# Mutational analysis of a nanobody designed against a Fis family regulator

The target is a Fis family transcriptional regulator from Burkholderiaceae.

Target sequence: MPKAIRDALSLEYHLQLEALRAGAGSLTALRILLRVAMAAAMLRELGYGGQHLHASDEYERIAGDAYESGEEGRYGFDRAAFCAFAALVTDHDAQLETAPVRVIDIVARQLERPGTAQ

Starting nanobody (VHH), numbered sequentially along the chain: EVQLVESGGGLVQPGGSLRLSCAASGFTFNILDNIGWVRRAPGKGEELVARVNLVLLSTSYADSVKGRFTISADISKNTAYLQMNSLRVEDTAVYYCAKQKRGLFSATYYFDYWGQGTLVTVSS

Here is the predicted structure of the unmutated complex.
């Protein structure tokens, strides 16, 4: 993946993660990080990194708990949640650096493939 | 108590529109939820009409309703909607709102909560 695109994605993920650490995360932040969890799991299944990933249902549980604990559209991670998602983002950064662009594109297209109503 | 309550059904002429609502009480919709609308028509089994995944914001529709029906959810109002346009006589059914928790990583889906249903009658 071109470095500029990889760096822009990593910056977005880390900014959303820091907003959640500060208790100022949005619903979009939770959605972005869950999409990262899906992408990381798919890349691992294809043989590209992800050695330290938790089971997929663990990320779902953590994000669900954060959503239920949120107030007025603001969500936060406790220390354990932050550490889990920080490790996820770190592993995914390495996947984006090492996986072939064609494989990353396949994963991205599958995550963007809608059901989307017109 | 955990409940899904449908509303917005009624009698409408062919070509008309209705908007169904599904209000959750005793719990809030989670971003991990899939929300679906299922209908049961006389002489037919249950048909999954529409489904939305609240994480991906992706939707799917039965072929019989594509282009005419739109599913949506407003998480802040704890409510899901089915906008039904260009209604036909064959759309006559009891419409049920349903919710399932497993949406991101499961290859198999089933709904774990069901509403009581709202009747839609499309007739001249």
């Amino acid at each position: 993946m071109p470095k500029a695109i990889r760096d822009a994605l990593s910056l977005e993920y880390h900014l959303q993660l820091e907003a959640l650490r500060a208790g100022a995360g949005s619903l979009t932040a939770l959605r972005i990080l869950l999409r990262v969890a899906m992408a990381a799991a798919m890349l691992r299944e294809l043989g590209y990194g992800g050695q330290h990933l938790h089971a997929s249902d663990e990320y779902e549980r953590i994000a669900g708990d954060a959503y239920e604990s949120g107030e007025e559209g603001r969500y936060g991670f406790d220390r354990a949640a932050f550490c889990a998602f920080a490790a996820l983002v770190t592993d995914h950064d390495a996947q984006l650096e090492t996986a072939p662009v064609r494989v990353i594109d396949i994963v991205a297209r599958q995550l963007e493939r809608p059901g989307t109503a017109q | 108590e955990v409940q899904l309550v449908e509303s917005g059904g009624g009698l409408v002429q062919p070509g008309g529109s209705l908007r169904l609502s599904c209000a959750a009480s005793g719990f809030t919709f989670n971003i991990l939820d899939n929300i679906g609308w299922v209908r049961r028509a006389p002489g037919k089994g249950e048909e999954l009409v529409a489904r939305v995944n609240l994480v991906l914001l992706s939707t799917s529709y039965a072929d019989s309703v594509k282009g005419r029906f739109t599913i949506s959810a407003d998480i802040s109002k704890n409510t899901a909607y089915l906008q039904m346009n260009s209604l036909r006589v064959e759309d006559t059914a009891v419409y049920y709102c349903a919710k399932q928790k497993r949406g991101l990583f499961s290859a198999t889906y089933y709904f774990d909560y069901w509403g009581q249903g709202t009747l839609v009658t499309v007739s001249s």

All structures and outcomes described here are computed predictions, and no binding has been measured.

## 1. Variant S58I

The binder mutation S58I, in CDR2, scores below the starting design, which remains the incumbent. The original serine rests against target P114, whereas the variant cannot be placed reliably on the target. A bulkier, branched side chain may fit poorly beside that proline in the starting arrangement.

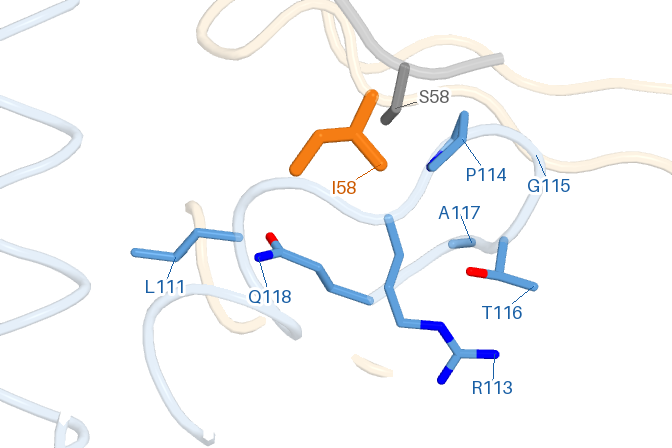
S58I near target R113, P114 and G115, with the old side chain gray, the new one orange and target residues blue. These views use one predicted model apiece and draw its polar contacts as dashes; only those that persist from model to model count as bonds in the text.

## 2. Variant L32W+T59Y+F105I

L32W+T59Y+F105I ranks far worse and is discarded. In the incumbent, L32 of CDR1 meets target E60, T59 of CDR2 grazes target P114, and F105 of CDR3 lies against target M38, S56 and E60. No dependable binding mode emerges for the variant. Crowding by tryptophan or tyrosine and loss of the phenylalanine ring are all possible causes.

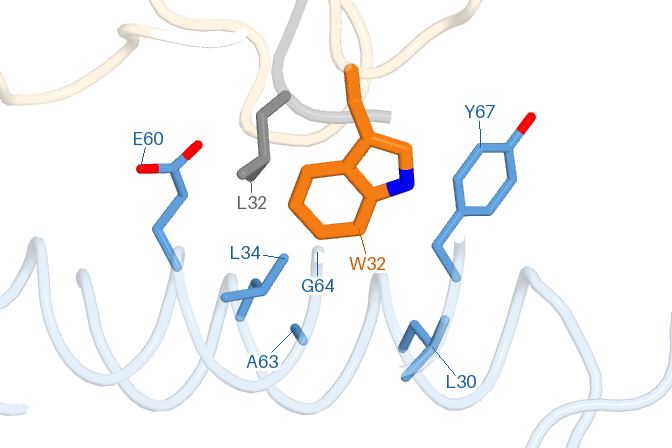
L32W with target E60, A63 and G64.

## 3. Variant L57D+L104N+F105D

Predicted affinity falls sharply with L57D+L104N+F105D, so the incumbent stands. Its L57, in CDR2, contacts target R31, while its CDR3 residues L104 and F105 together cover target L34, M38, S56 and E60. The variant's placement is uncertain, but its polar side chains would probably be costly to bury against the target's leucine and methionine.

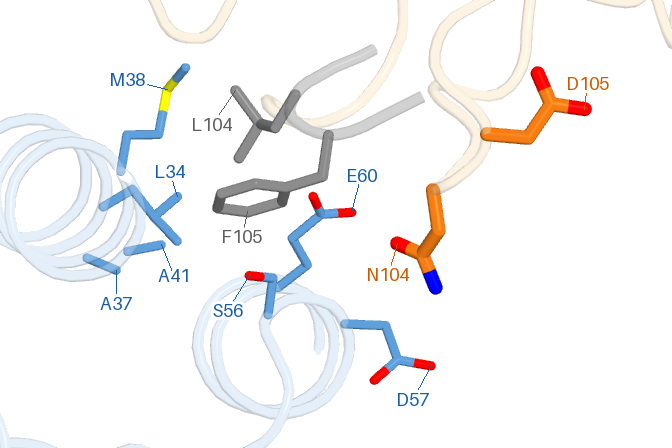
L104N+F105D laid onto the earlier pose, with target L34, M38, S56 and E60.

## 4. Variant I31L+L57R+S58F

I31L+L57R+S58F is inferior by the score and is dropped. It reshapes binder I31, which sits against target L27, L34 and Y67, puts a positive charge near target R31, and adds a ring near target P114. Charge repulsion or poor steric fit could contribute, although the modelled complex is too uncertain to tell.

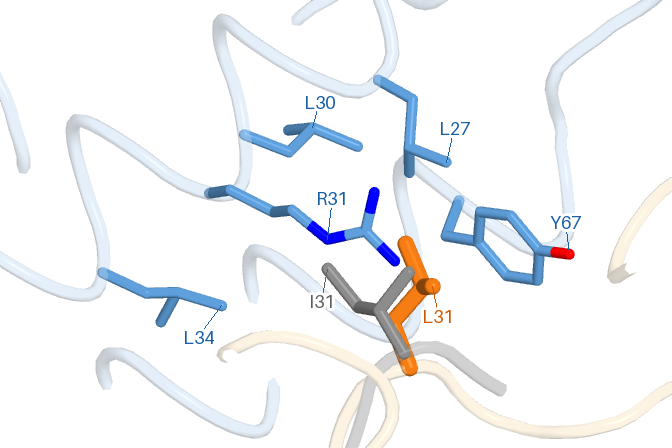
I31L laid onto the earlier pose, with target L27, L34 and Y67.

## 5. Variant L32V

L32V scores above the starting design and becomes the incumbent. The shorter CDR1 side chain keeps its contact with target E60 and adds target G64, whose backbone now forms a hydrogen bond with binder N30. Glycine leaves a helix surface open, and valine plausibly lets the loop settle closer. The gain comes despite the loss of backbone hydrogen bonds from binder F29 and L56 to target Y67 and R35, respectively.

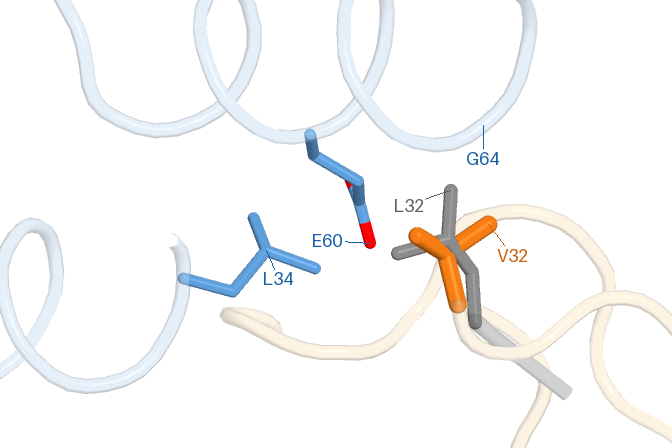
L32V with target L34, E60 and G64.

## 6. Variant R102G

With R102G, predicted affinity rises, and the mutation is carried forward. The CDR3 arginine lies against target E60 and R61, whereas glycine only brushes E60. Reduced contact does not itself explain the gain. Removing a positive charge beside target R61, or freeing the loop's backbone, may be responsible.

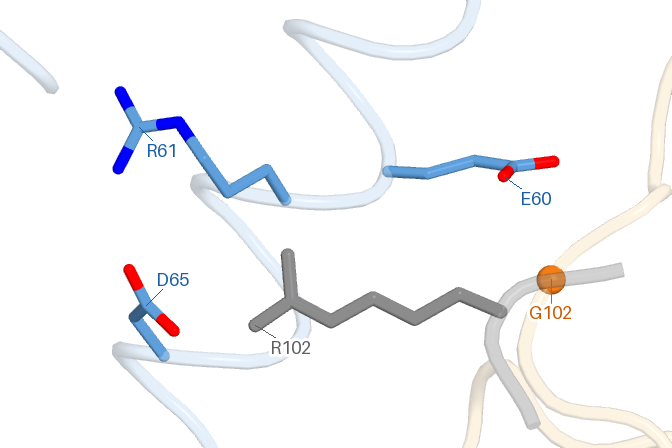
R102G with target E60, R61 and D65.

## 7. Variant S58I

On this background, S58I ranks about level with the incumbent and is not adopted. Serine now only skims target R113, while isoleucine reaches target L111. Binder V55 gains a backbone hydrogen bond to target R31, but binder S60 and L104 lose contact with target G115 and L34, respectively. These changes may cancel, and the contrast with variant 1 suggests that the mutation's effect depends on its surroundings.

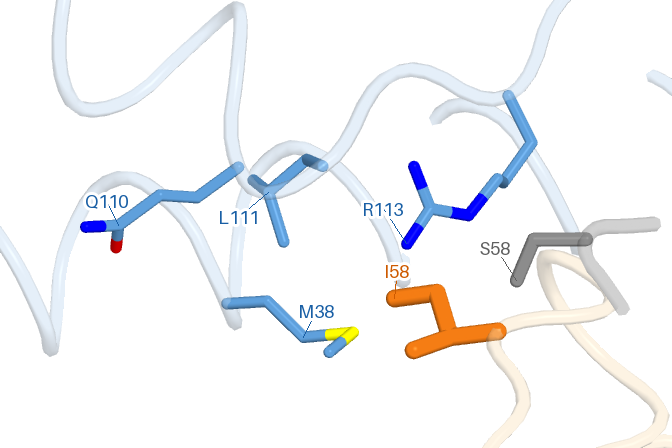
S58I with target M38, L111 and R113.

## 8. Variant I31A

I31A ranks worse, leaving the incumbent in place. The CDR1 isoleucine nestles among target L27, L30 and Y67, whereas alanine holds no lasting contact and the binder adopts a different pose. The larger hydrophobic side chain appears to anchor the loop in this design.

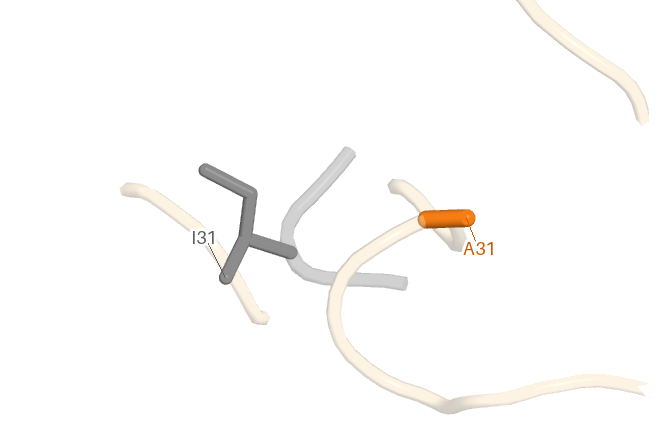
I31A with the old binder laid onto the new pose and no target residues drawn.

## 9. Variant L57E+A107S+Y109V

Predicted affinity is essentially unchanged by L57E+A107S+Y109V, and the incumbent is retained. Binder E57 replaces packing against target R31 with a salt bridge, and binder L56 regains its backbone hydrogen bond to target R35. Both CDR3 mutations remove marginal contacts with target Q118. The ion pair may only repay the cost of stripping water from its charges.

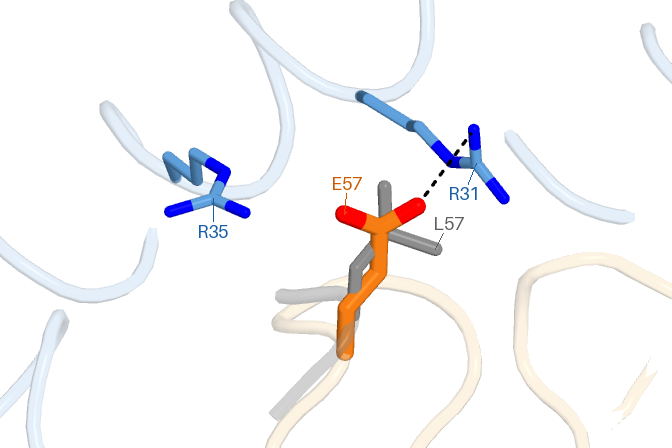
L57E with target R31 and R35.

## 10. Variant S58I+K101R+A107S

S58I+K101R+A107S is superior by the score, and all three mutations are kept. In CDR3, a lysine that scarcely reaches target E68 gives way to an arginine that forms a salt bridge with it. Binder I58 meets target L111, with much the same exchange of contacts as in variant 7, and binder S107 makes no stable contact. Because S58I and A107S have each appeared in a neutral variant, arginine's longer reach and broad charged group are the likeliest source of the gain, although K101R is not tested alone.

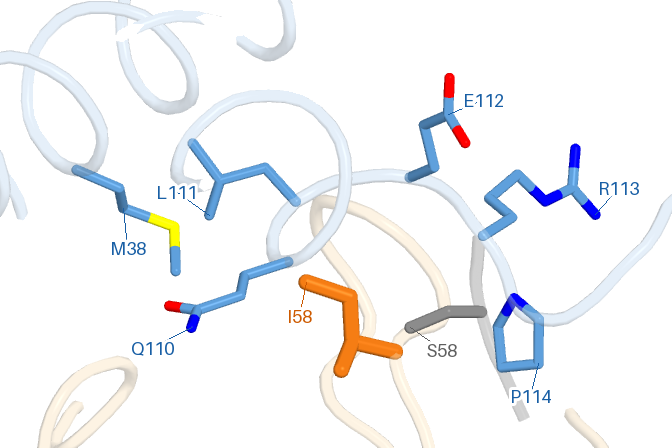
S58I with target M38, L111, R113 and P114.

## 11. Variant I31S+V52I+L57E

I31S+V52I+L57E scores far below the incumbent and is rejected. Before mutation, binder I31 contacts target L27, L30 and Y67, binder L57 leans on target R113, and binder V52 has no persistent partner. The variant yields no trustworthy complex. A small polar serine probably suits the hydrophobic patch poorly, in line with variant 8, but the two CDR2 mutations may also contribute.

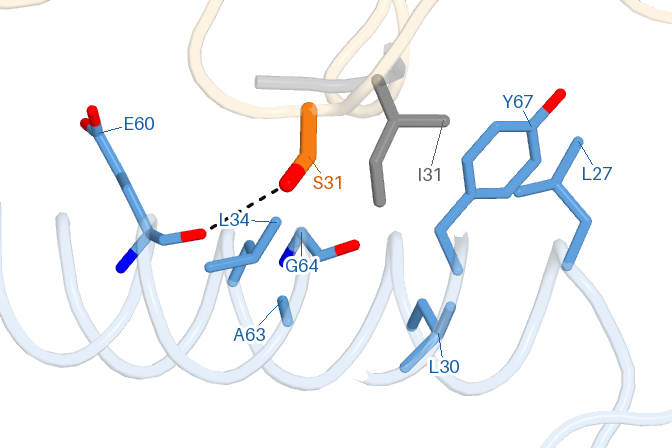
I31S with target L27, L30, L34 and Y67.

## 12. Variant N30D+V55L+I58F

N30D+V55L+I58F ranks much worse and is not kept. In the incumbent, N30 hydrogen-bonds to the backbone of target G64, V55 fits against target R31 and L34, and I58 touches target L111. The variant's geometry is unresolved, so explanations are tentative. Aspartate lacks asparagine's hydrogen-bond donor and brings negative charge near target E68, while the reshaped and larger CDR2 side chains may crowd the interface.

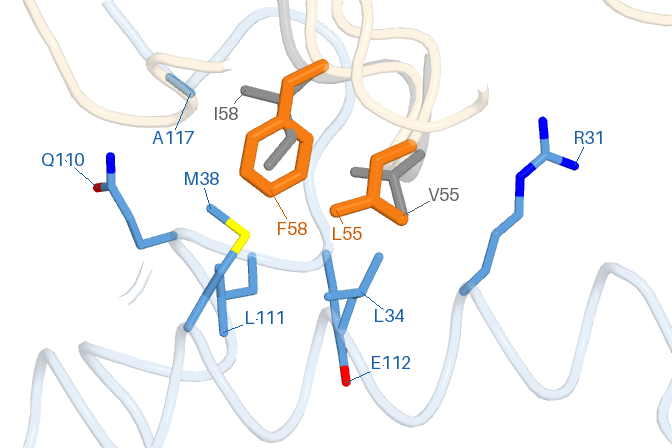
V55L+I58F with target R31, L34, M38 and L111.

## 13. Variant N34S+V52I+G102S

For N34S+V52I+G102S, predicted affinity falls steeply, and the incumbent stays. Binder positions 34 and 52 make no sustained target contact before or after, and position 102 still only grazes target E60. Binder I31 trades target L30 for target R31. These contacts do not explain so large a loss, which might instead reflect altered support or flexibility of the loops.

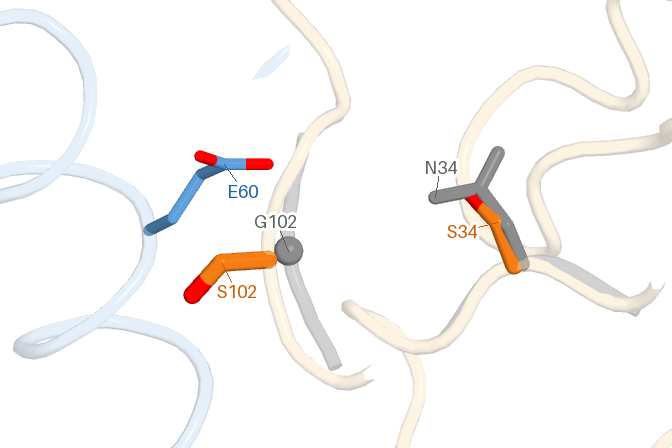
N34S+G102S with target E60.

## 14. Variant L54S+G103F+L104W

L54S+G103F+L104W is markedly inferior by the score and is set aside. Binder position 54 loses its backbone hydrogen bond to target R31. In CDR3, F103 lies against target D57 and E60 but lacks glycine's backbone hydrogen bond to E60, while W104 keeps its own bond to E60 and its contact with target M38. Elsewhere, binder N30 and L56 gain hydrogen bonds, but the salt bridge from binder R101 to target E68 disappears. The two large rings may distort CDR3 at a cost that the new contacts cannot offset.

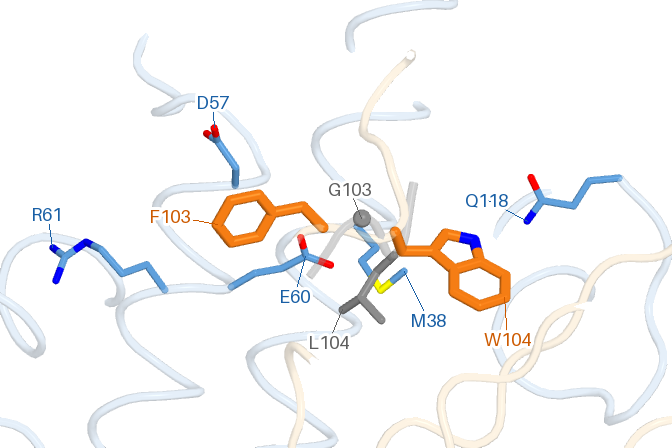
G103F+L104W with target M38, D57 and E60.

## 15. Variant I31A+N53Y+Y109V

I31A+N53Y+Y109V ranks better and replaces the incumbent. In CDR2, an asparagine with no stable target contact becomes a tyrosine that lies against target E60 and hydrogen-bonds to it. Binder A31 retains only target Y67, and binder position 109 remains unengaged.

The pose shifts, bringing binder V32, V55 and L56 against target A63, L27 and R31, respectively, while binder L54 loses its backbone hydrogen bond to target R31. Since I31A alone ranks worse in variant 8 and Y109V belongs to a neutral variant, N53Y is the most plausible contributor. It is not isolated, however, and the smaller alanine may help accommodate the shift.

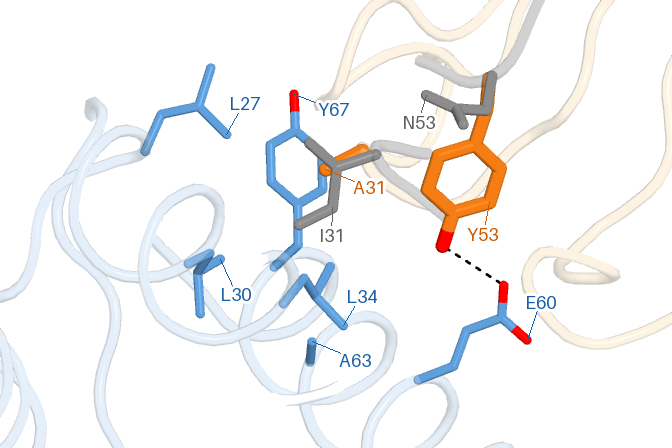
I31A+N53Y with target L27, E60, A63 and Y67.

## Final design and interface preferences

Variant 15 is the best design overall. It carries I31A+L32V+N53Y+S58I+K101R+R102G+A107S+Y109V, scores far above the starting design and has a confidently predicted interface.

Final sequence: EVQLVESGGGLVQPGGSLRLSCAASGFTFNAVDNIGWVRRAPGKGEELVARVYLVLLITSYADSVKGRFTISADISKNTAYLQMNSLRVEDTAVYYCAKQRGGLFSSTVYFDYWGQGTLVTVSS

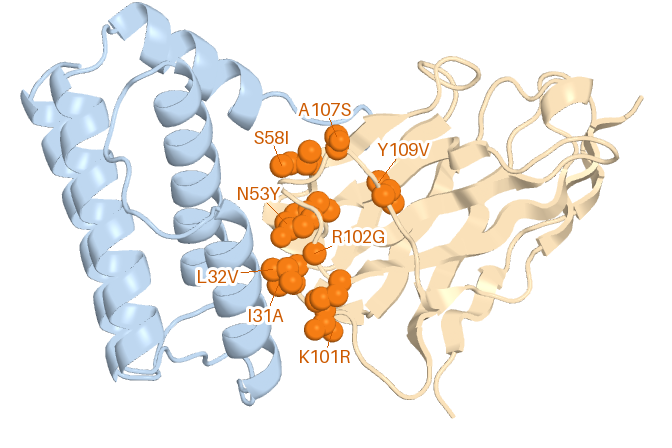
The whole final complex, with the target pale blue, the binder pale orange and side chains that differ from the start as orange spheres.

The predictions favor hydrophobic cover over the target's helical face. Binder V55 and L56 together span target L27, R31, L34 and R35, while binder I58, L104 and F105 converge on target M38, with the phenylalanine ring also reaching target A37 and A41. Near target G64, a compact valine is preferred at binder position 32, alongside the hydrogen-bonding amide of binder N30.

The target's acidic residues appear best served by well-placed polar partners: arginine at binder position 101 for target E68, and binder Y53 with the backbone of binder G103 and L104 for target E60. Glycine is favored over arginine at binder position 102.

The predictions disfavor shrinking binder I31 on its own, and alanine succeeds there only together with N53Y+Y109V. They also argue against polar replacements at binder positions 104 and 105, aspartate at 30, isoleucine at 52, and large rings at 32, 58, 103 or 104. These last cautions rest on combined mutations, so the contribution of each remains uncertain.